Target, the GatD subunit of lipid II isoglutaminyl synthase from Candidatus Colimorpha enterica: MEFRILHLYYDIMNLYGEYGNVSALERYLRMQGAEVMTDRLTVGDAPDFCSYDLVYTGSGTERKQLFVLEDIKRHTESIKNALESGVIFLATGNSFELFGKSVTSADGAVHEGLSLFDFTVSLGEKRILGDVIYRSGINEKPFVGFINRASEIYGVKHPLFTVVHGIGNSERDKSEGICEGSFYGTHLTGPCIVKNPHMAEYFVRLLTSRRSADYSPIRFGNEEKAYRTTLEALTDRFEGKQK

Starting binder, a nanobody: QVQLQESGGGLVMTGGSLRLSCAVSGRTENLHTMAWFRQAPGKEREFVSGMLLIIGSTYSADSVKDRFTISRDKTKNTVYLQMNSLKPEDTAVYYCAASEGLYPEGRYDPENYDYWGQGTQVTVSS

Co-folded model of the target and the binder:
């Protein structure tokens, strides 16, 4: 059994070591006894999106994000067809913003997105930073990570996460990310798949289920210990401040 | 669109069993979650049992956890609720619901479900 992954804009949208998300998925899929082929394509390439099991995009600077937007818009119809046929998309960081209706720059310029989803994005002048603890319907365990973005996101109908502590899609929003059909987007910066073993497990199960293949439970060793250490430290910081 | 049709309700004696069915049709590829809710006379609609469709994870309200089981037949595109050891307090209209979202704590909230069936009556008599 062979899984095909596309790491799109692997060179431009890789700001926080986000190739680690792809590497982790490759490793865990190979532990299922599968072969994994990962293509690295970028600006100017013509991906056959429907031929992949999963398409991954990471984060970049806002300038690089807008540069990539001009290229990815050429693929709107083929991406739409891939989503409709059940190809899984995982977009982390500001790359998920490209799939909405628009990105409005801090100077007020409006850039059309792919318009595959109804949300809109507003870039501000100040960065929004902080540790977070989320929950999601994909697993009962909390999710940990860090937000580092320049954007507020509005109008997401089906968020991926609920905010337990920290930052949502916009000020006062208690939800984060997006999950619609086979599209998954989040601003969790750094390799969220690595930091949250149960997130890796979900995507491996999603991929094996897509192929009607058997799933073998993943044993997480150091990854689980690292997750628990981080969760305990963040919980102490957030709840100690709450008294 | 997605259409849901419940069946299998009826009258049953205390301690008995009943199996509800929810036939699912339309554009089912975008559904992430399905659940059963119930509404007893004079009460609000409450969560009973649900399932993450793609990976098959299930979850149930504490009051039914040991007695009710949700399951799915992918080939018939049907979700079931097996109800065992029925009690008079299980008397309600049972609704099948579906969502395109993956709501964590909100999975128990009827407002997070996009599609609803018309319901099927379950009456548990002494």
């Amino acid at each position: 059994m062979e899984f095909r992954i596309l790491h799109l804009y692997y060179d431009i949208m890789n700001l926080y070591g986000e190739y680690g998300n792809v590497s982790a998925l490759e490793r865990y899929l190979r532990m299922q006894g599968a072969e994994v082929m990962t293509d690295r394509l970028t600006v100017g390439d013509a991906p056959d999106f429907c031929s992949y099991d999963l398409v991954y995009t990471g984060s970049g600077t806002e300038r690089k994000q807008l540069f990539v937007l001009e290229d990815i818009k050429r693929h709107t119809e083929s991406i739409k067809n891939a989503l409709e046929s059940g190809v899984i998309f995982l977009a982390t960081g500001n790359s998920f913003e490209l799939f909405g209706k628009s990105v409005t720059s801090a100077d007020g310029a409006v850039h059309e997105g792919l318009s595959l989803f109804d949300f809109t994005v507003s870039l501000g002048e100040k960065r929004i930073l902080g540790d977070v603890i989320y929950r999601s319907g994909i697993n009962e365990k909390p999710f940990v990570g860090f937000i580092n973005r320049a954007s507020e996101i509005y109008g997401v109908k089906h968020p991926l996460f609920t905010v337990v502590h920290g930052i949502g899609n916009s000020e006062r929003d208690k939800s984060e990310g997006i999950c619609e059909g086979s599209f998954y987007g989040t601003h969790l910066t750094g390799p969220c798949i690595v930091k949250n073993p149960h997130m890796a497990e979900y995507f491996v199960r999603l991929l094996t289920s897509r192929r009607s293949a058997d799933y073998s439970p993943i044993r997480f060793g150091n990854e689980e210990k690292a997750y628990r250490t981080t969760l305990e430290a963040l919980t102490d910081r957030f709840e100690g401040k709450q008294k | 669109q997605v259409q849901l049709q419940e069946s299998g309700g009826g009258l049953v004696m205390t301690g008995g069993s009943l199996r509800l069915s929810c036939a699912v049709s339309g554009r089912t590829e975008n559904l992430h979650t399905m659940a059963w809710f119930r509404q007893a006379p004079g009460k609000e609609r409450e969560f009973v049992s649900g399932m993450l469709l793609i990976i098959g994870s299930t979850y149930s309200a504490d009051s039914v956890k040991d007695r009710f089981t949700i399951s799915r037949d992918k080939t018939k595109n049907t979700v079931y609720l097996q109800m065992n050891s029925l009690k008079p307090e299980d008397t309600a209209v049972y609704y099948c619901a579906a969502s395109e979202g993956l709501y964590p704590e909100g999975r128990y909230d009827p407002e997070n479900y996009d599609y609803w069936g018309q319901g099927t009556q379950v009456t548990v008599s002494s």

Residues are numbered sequentially along each chain, not by an antibody scheme. The binder's CDR1 lies against target Cys179 and Gly181, and CDR2 meets the helix carrying Tyr202, Arg205 and Leu206. CDR3 covers target Arg135 through Ile138 and reaches Cys179 and His158. All structures and binding outcomes here are computed, not measured.

## Round 1: E100Q+E105K

Between the starting design and E100Q+E105K, the starting design is the better predicted binder and remains the running best. In its CDR3, Glu100 rests on target His158 and Glu105 forms a salt bridge with target Arg135. Lysine could repel that arginine, but the variant cannot be placed reliably, so the cause is uncertain.

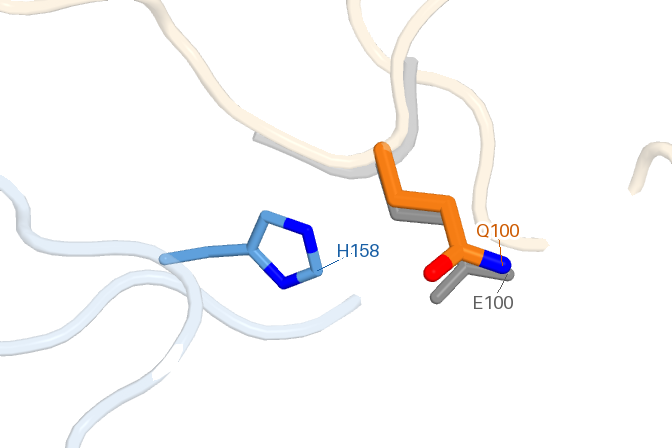
E100Q near target His158, with the old side chain gray, the new one orange and the target's residues blue. Each close-up shows one of several predicted models, with close polar atoms joined by dashes; some don't hold up in repeat predictions, and the text doesn't count them.

## Round 2: L52P+L102F

The L52P+L102F variant is expected to lose affinity. Phe102 keeps leucine's contacts with target Gly137, Ile138 and Cys179 and adds Tyr202. In CDR2, Pro52 gives up a marginal contact, and Ile55 loses its backbone hydrogen bond to target Arg205. Either the bulky ring or the rigid proline could be responsible.

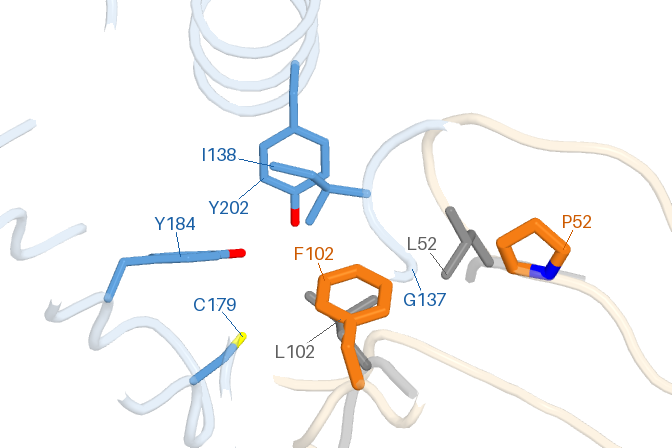
L52P+L102F with target Gly137, Ile138, Cys179 and Tyr202.

## Round 3: E29Q+L102I

Introducing E29Q+L102I greatly increases predicted affinity, and this becomes the running best. In CDR1, Glu29 has no steady contact, whereas Gln29 hydrogen-bonds to the backbone of target Glu84 and touches Ser85. Removing a negative charge near Glu84 plausibly helps. Ile102 keeps leucine's largely nonpolar seat, and the two swaps cannot be credited separately.

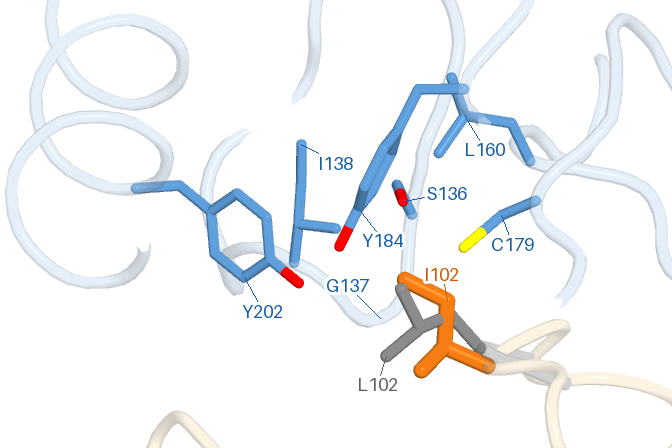
L102I with target Gly137, Ile138 and Cys179.

## Round 4: I102Y

With I102Y, predicted engagement fades sharply. Ile102 nestles against target Gly137, Ile138 and Cys179, while the tyrosine variant has no dependable pose. A large ring with a polar tip may fit this spot poorly.

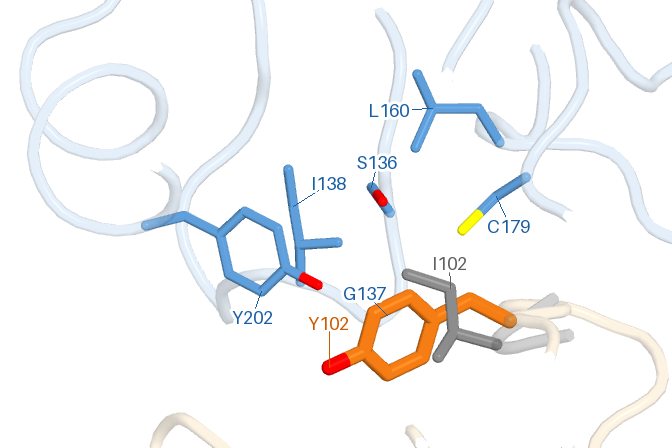
I102Y with target Gly137, Ile138 and Cys179.

## Round 5: S99A+N112D

Setting S99A+N112D against the running best, the predicted advantage goes to the running best. Both CDR3 positions only graze target His158, and Ala99 loses even that. Binder Tyr103 trades packing on target Phe161, Thr162 and Ser175 for a hydrogen bond to His158, so the cost may be indirect.

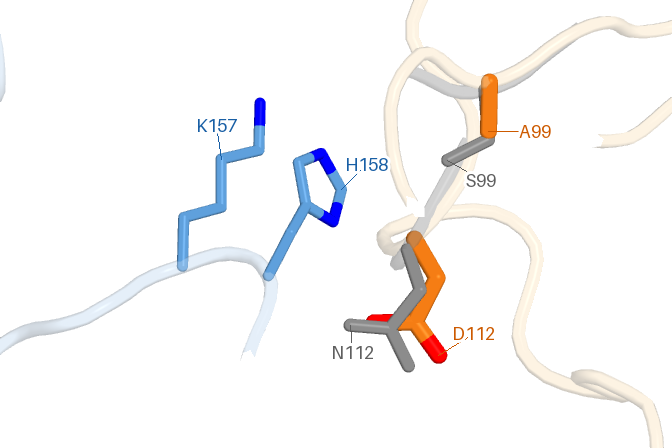
S99A+N112D near target Lys157 and His158.

## Round 6: I55V+Y103G

Engineered into the running best, I55V+Y103G loosens modelled binding. Val55 retains isoleucine's contacts with target Tyr202 and Arg205 and adds a backbone hydrogen bond to the latter. Gly103 has no side chain to replace tyrosine's packing on target Pro159, Phe161, Thr162 and Ser175, making it the likelier cause.

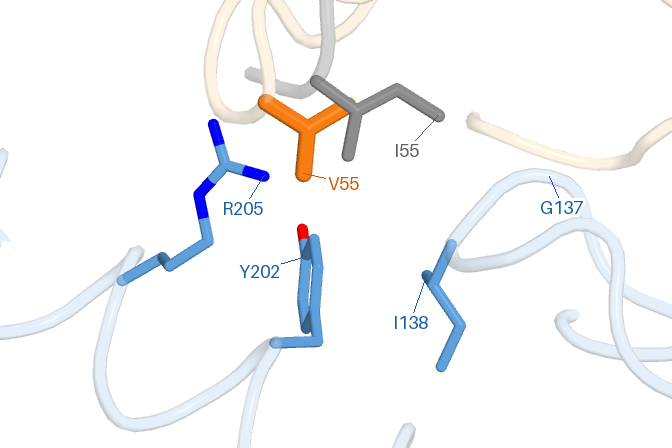
I55V with target Tyr202 and Arg205.

## Round 7: I55D

Of the running best and I55D, neither is clearly the better predicted binder, so Ile55 stays. Asp55 leaves target Tyr202 and only brushes Arg205. Since that costs so little, isoleucine's packing here probably contributes little.

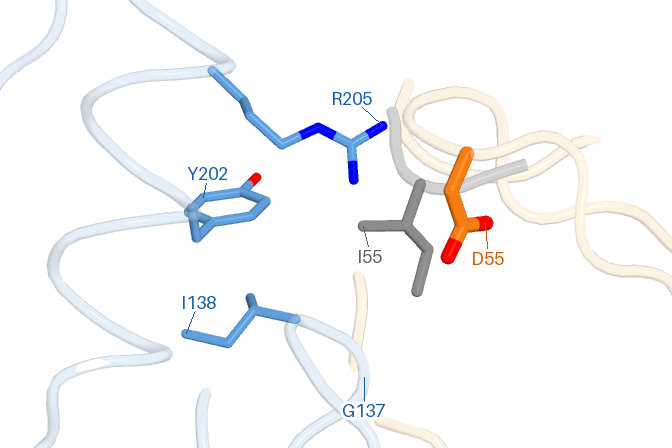
I55D near target Tyr202 and Arg205.

## Round 8: I55L+I102F

The I55L+I102F variant is predicted to lose much affinity. Leu55 moves from target Tyr202 to Ile138, Phe102 again reaches Tyr202, and binder Gln29 loses its hold on target Glu84 and Ser85. Position 55 tolerates even aspartate, so suspicion falls on another ring at 102.

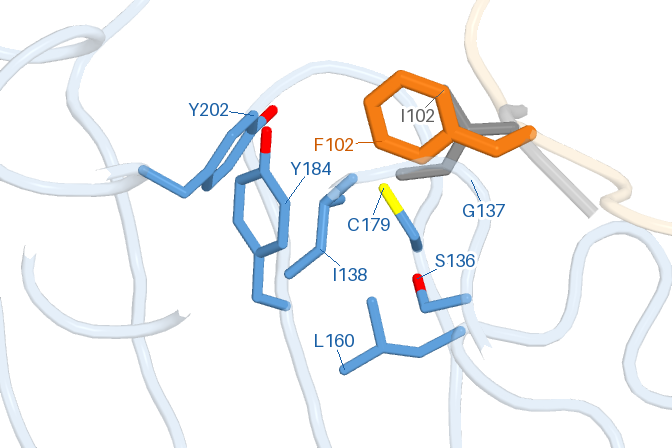
I102F with target Gly137, Ile138, Cys179 and Tyr202.

## Round 9: E100S+Y103D

Introducing E100S+Y103D decreases computed affinity. Ser100 keeps the backbone hydrogen bond to target Gly181 but no longer packs against it. Asp103 retains only target Pro159 from tyrosine's patch. Both smaller side chains cover less surface, which may explain the loss.

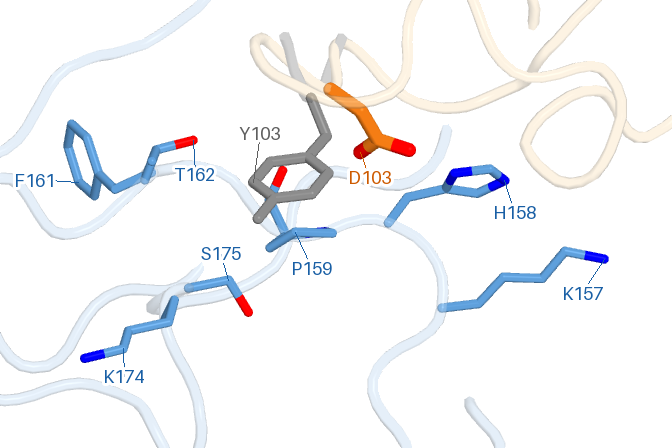
Y103D near target Pro159, Phe161, Thr162 and Ser175.

## Round 10: G101T+D114S

The G101T+D114S variant's modelled engagement falls steeply. In CDR3, Ser114 loses aspartate's salt bridge to target Lys157 and hydrogen bond to His158. Thr101, like glycine, merely skims the target, while CDR1 loses contacts with target Glu84 and Ser85. The missing charge or a less flexible loop could each contribute.

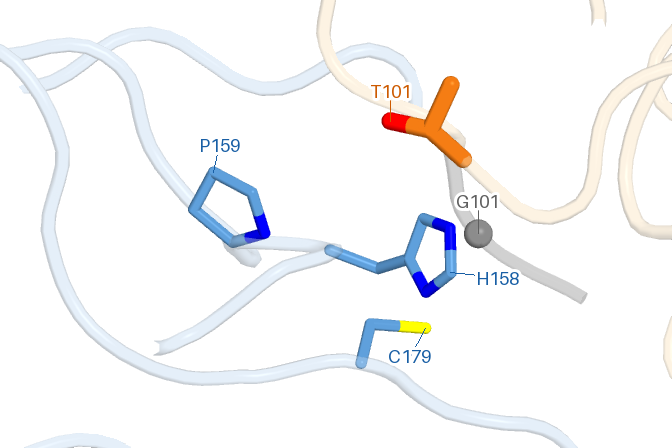
G101T near target His158, Pro159 and Cys179.

## Round 11: S57H+D114L

For S57H+D114L versus the running best, the predicted advantage lies heavily with the running best. His57 in CDR2 loses serine's faint contact with target Glu140, Leu114 cannot replace aspartate's bonds to target Lys157 and His158, and the pose shifts. A second large loss without Asp114 suggests its charge matters, though neither round isolates it.

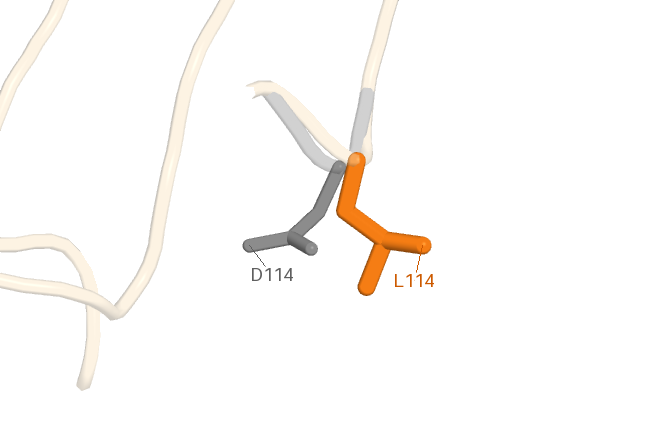
D114L, with the old binder laid onto the new pose and no target residue close enough to draw.

## Round 12: Q29Y

Built into the running best, Q29Y weakens predicted binding. Tyr29 leans on target Glu84 but lacks glutamine's hydrogen bond to its backbone, and binder Asn30 loses its bond to the backbone of target Leu83. A slim amide seems to suit this stretch of helix better than a ring.

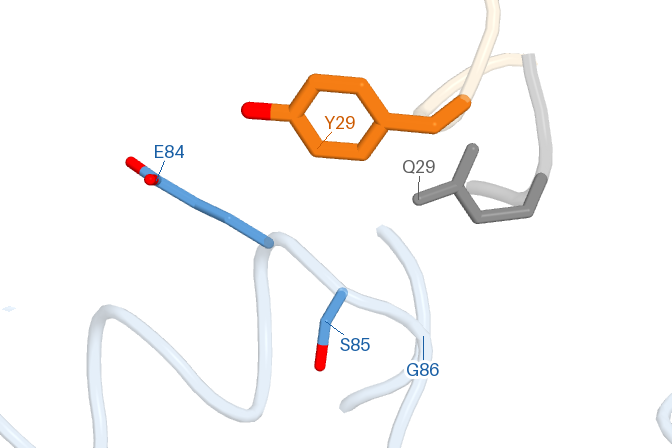
Q29Y with target Glu84, Ser85 and Gly86.

## Round 13: I54L+G101Y

Between the running best and I54L+G101Y, the running best is by far the better predicted binder. Leu54 keeps target Leu206 but leaves Tyr202, and its backbone hydrogen bond moves from Arg205 to Ser209. Tyr101 presses on target His158 where glycine hardly reaches. The pose shifts and CDR1 loses contacts, perhaps because the ring needs room.

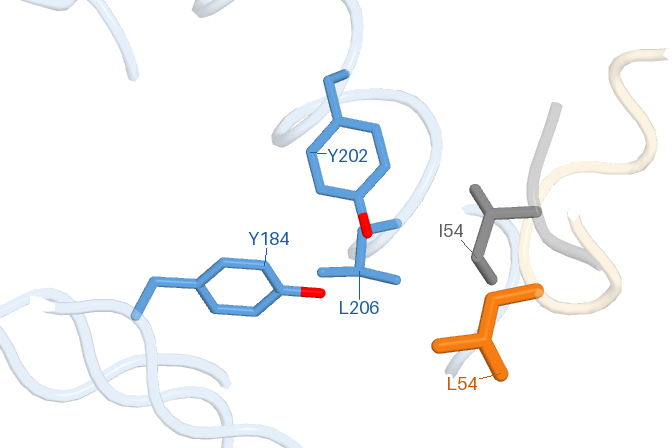
I54L near target Tyr184, Tyr202 and Leu206.

## Round 14: R27Y

The R27Y variant is expected to lose affinity. Arg27 in CDR1 forms a salt bridge with target Glu84, which neutral Tyr27 scarcely contacts. Neighbouring CDR1 contacts also go, suggesting that the charge pair steadies the loop.

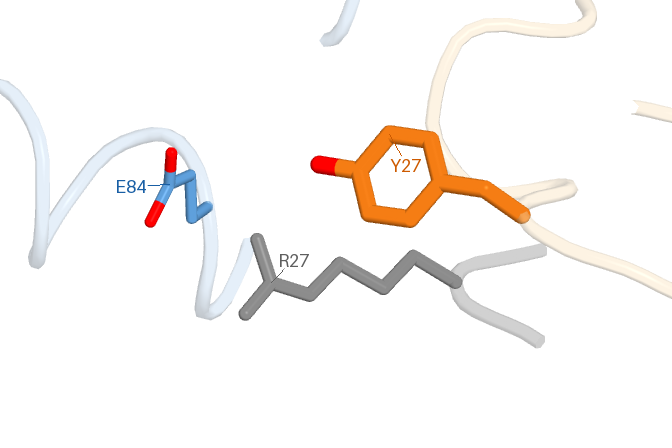
R27Y beside target Glu84.

## Round 15: E100L

Introducing E100L increases predicted affinity, giving a new running best. Leu100 preserves the packing and backbone hydrogen bond with target Gly181 and adds contact with Glu180. Leucine probably covers this surface without bringing a like charge near Glu180. Neutrality alone may not suffice, since the earlier glutamine and serine variants lose ground, albeit alongside other swaps.

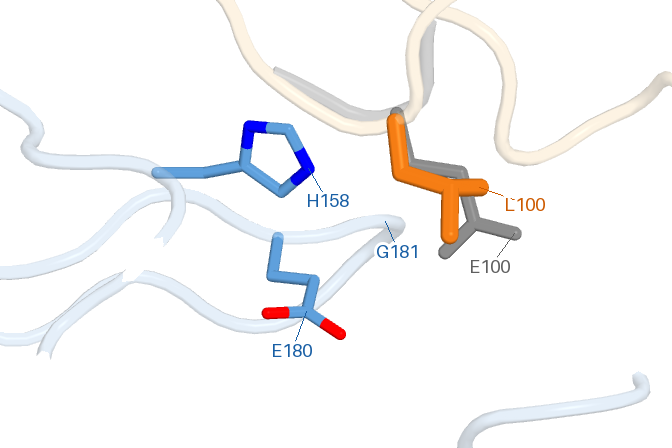
E100L with target His158, Glu180 and Gly181.

## Round 16: I54L+P104Y

With I54L+P104Y, predicted engagement intensifies, and both swaps are kept. Leu54 adds target Arg205 to its packing on Tyr202 and Leu206, while Tyr104 extends proline's contact with target Ser136 to Arg135. Binder Tyr103 exchanges packing on target Pro159, Phe161 and Thr162 for a hydrogen bond to His158, so that patch appears dispensable here. Neither swap is isolated, but Leu54's presence makes Tyr101 the likelier culprit in round 13.

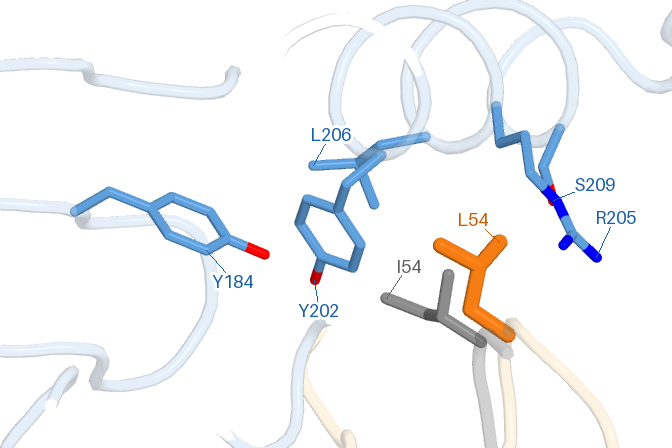
I54L with target Tyr202, Arg205 and Leu206.

## What the target wants

The overall best carries E29Q+I54L+E100L+L102I+P104Y. It has a confidently modelled interface and is predicted to bind far better than the start.

Final binder: QVQLQESGGGLVMTGGSLRLSCAVSGRTQNLHTMAWFRQAPGKEREFVSGMLLLIGSTYSADSVKDRFTISRDKTKNTVYLQMNSLKPEDTAVYYCAASLGIYYEGRYDPENYDYWGQGTQVTVSS

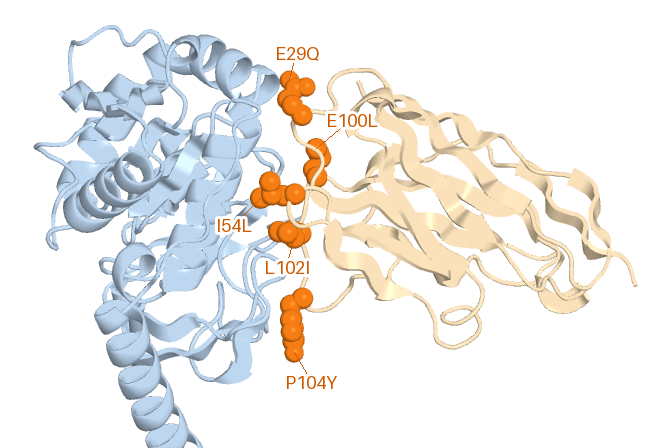
The final complex, target pale blue and binder pale orange, with side chains that differ from the start as orange spheres.

In CDR1, the predictions favor polar partners for target Leu83 through Ser85: a positive Arg27 facing Glu84, and the amides of Gln29 and Asn30 bonding to the backbone. Binder His32 holds on to target Cys179 and Gly181.

At the centre, they favor aliphatic side chains, with Leu100 on target Glu180 and Gly181 and Ile102 on Gly137, Ile138 and Cys179. Evidence from paired swaps also supports a small Gly101, tyrosines at 103 and 104, a negative Asp114 facing target Lys157 and His158, and a nonpolar residue at 54 against the Tyr202 helix. Binder position 55 appears tolerant.

The predictions argue against tyrosine at binder positions 27 and 29 and aromatic rings at 102. Less directly, they discourage enlarging Gly101, shrinking Tyr103 or removing the charge of Asp114.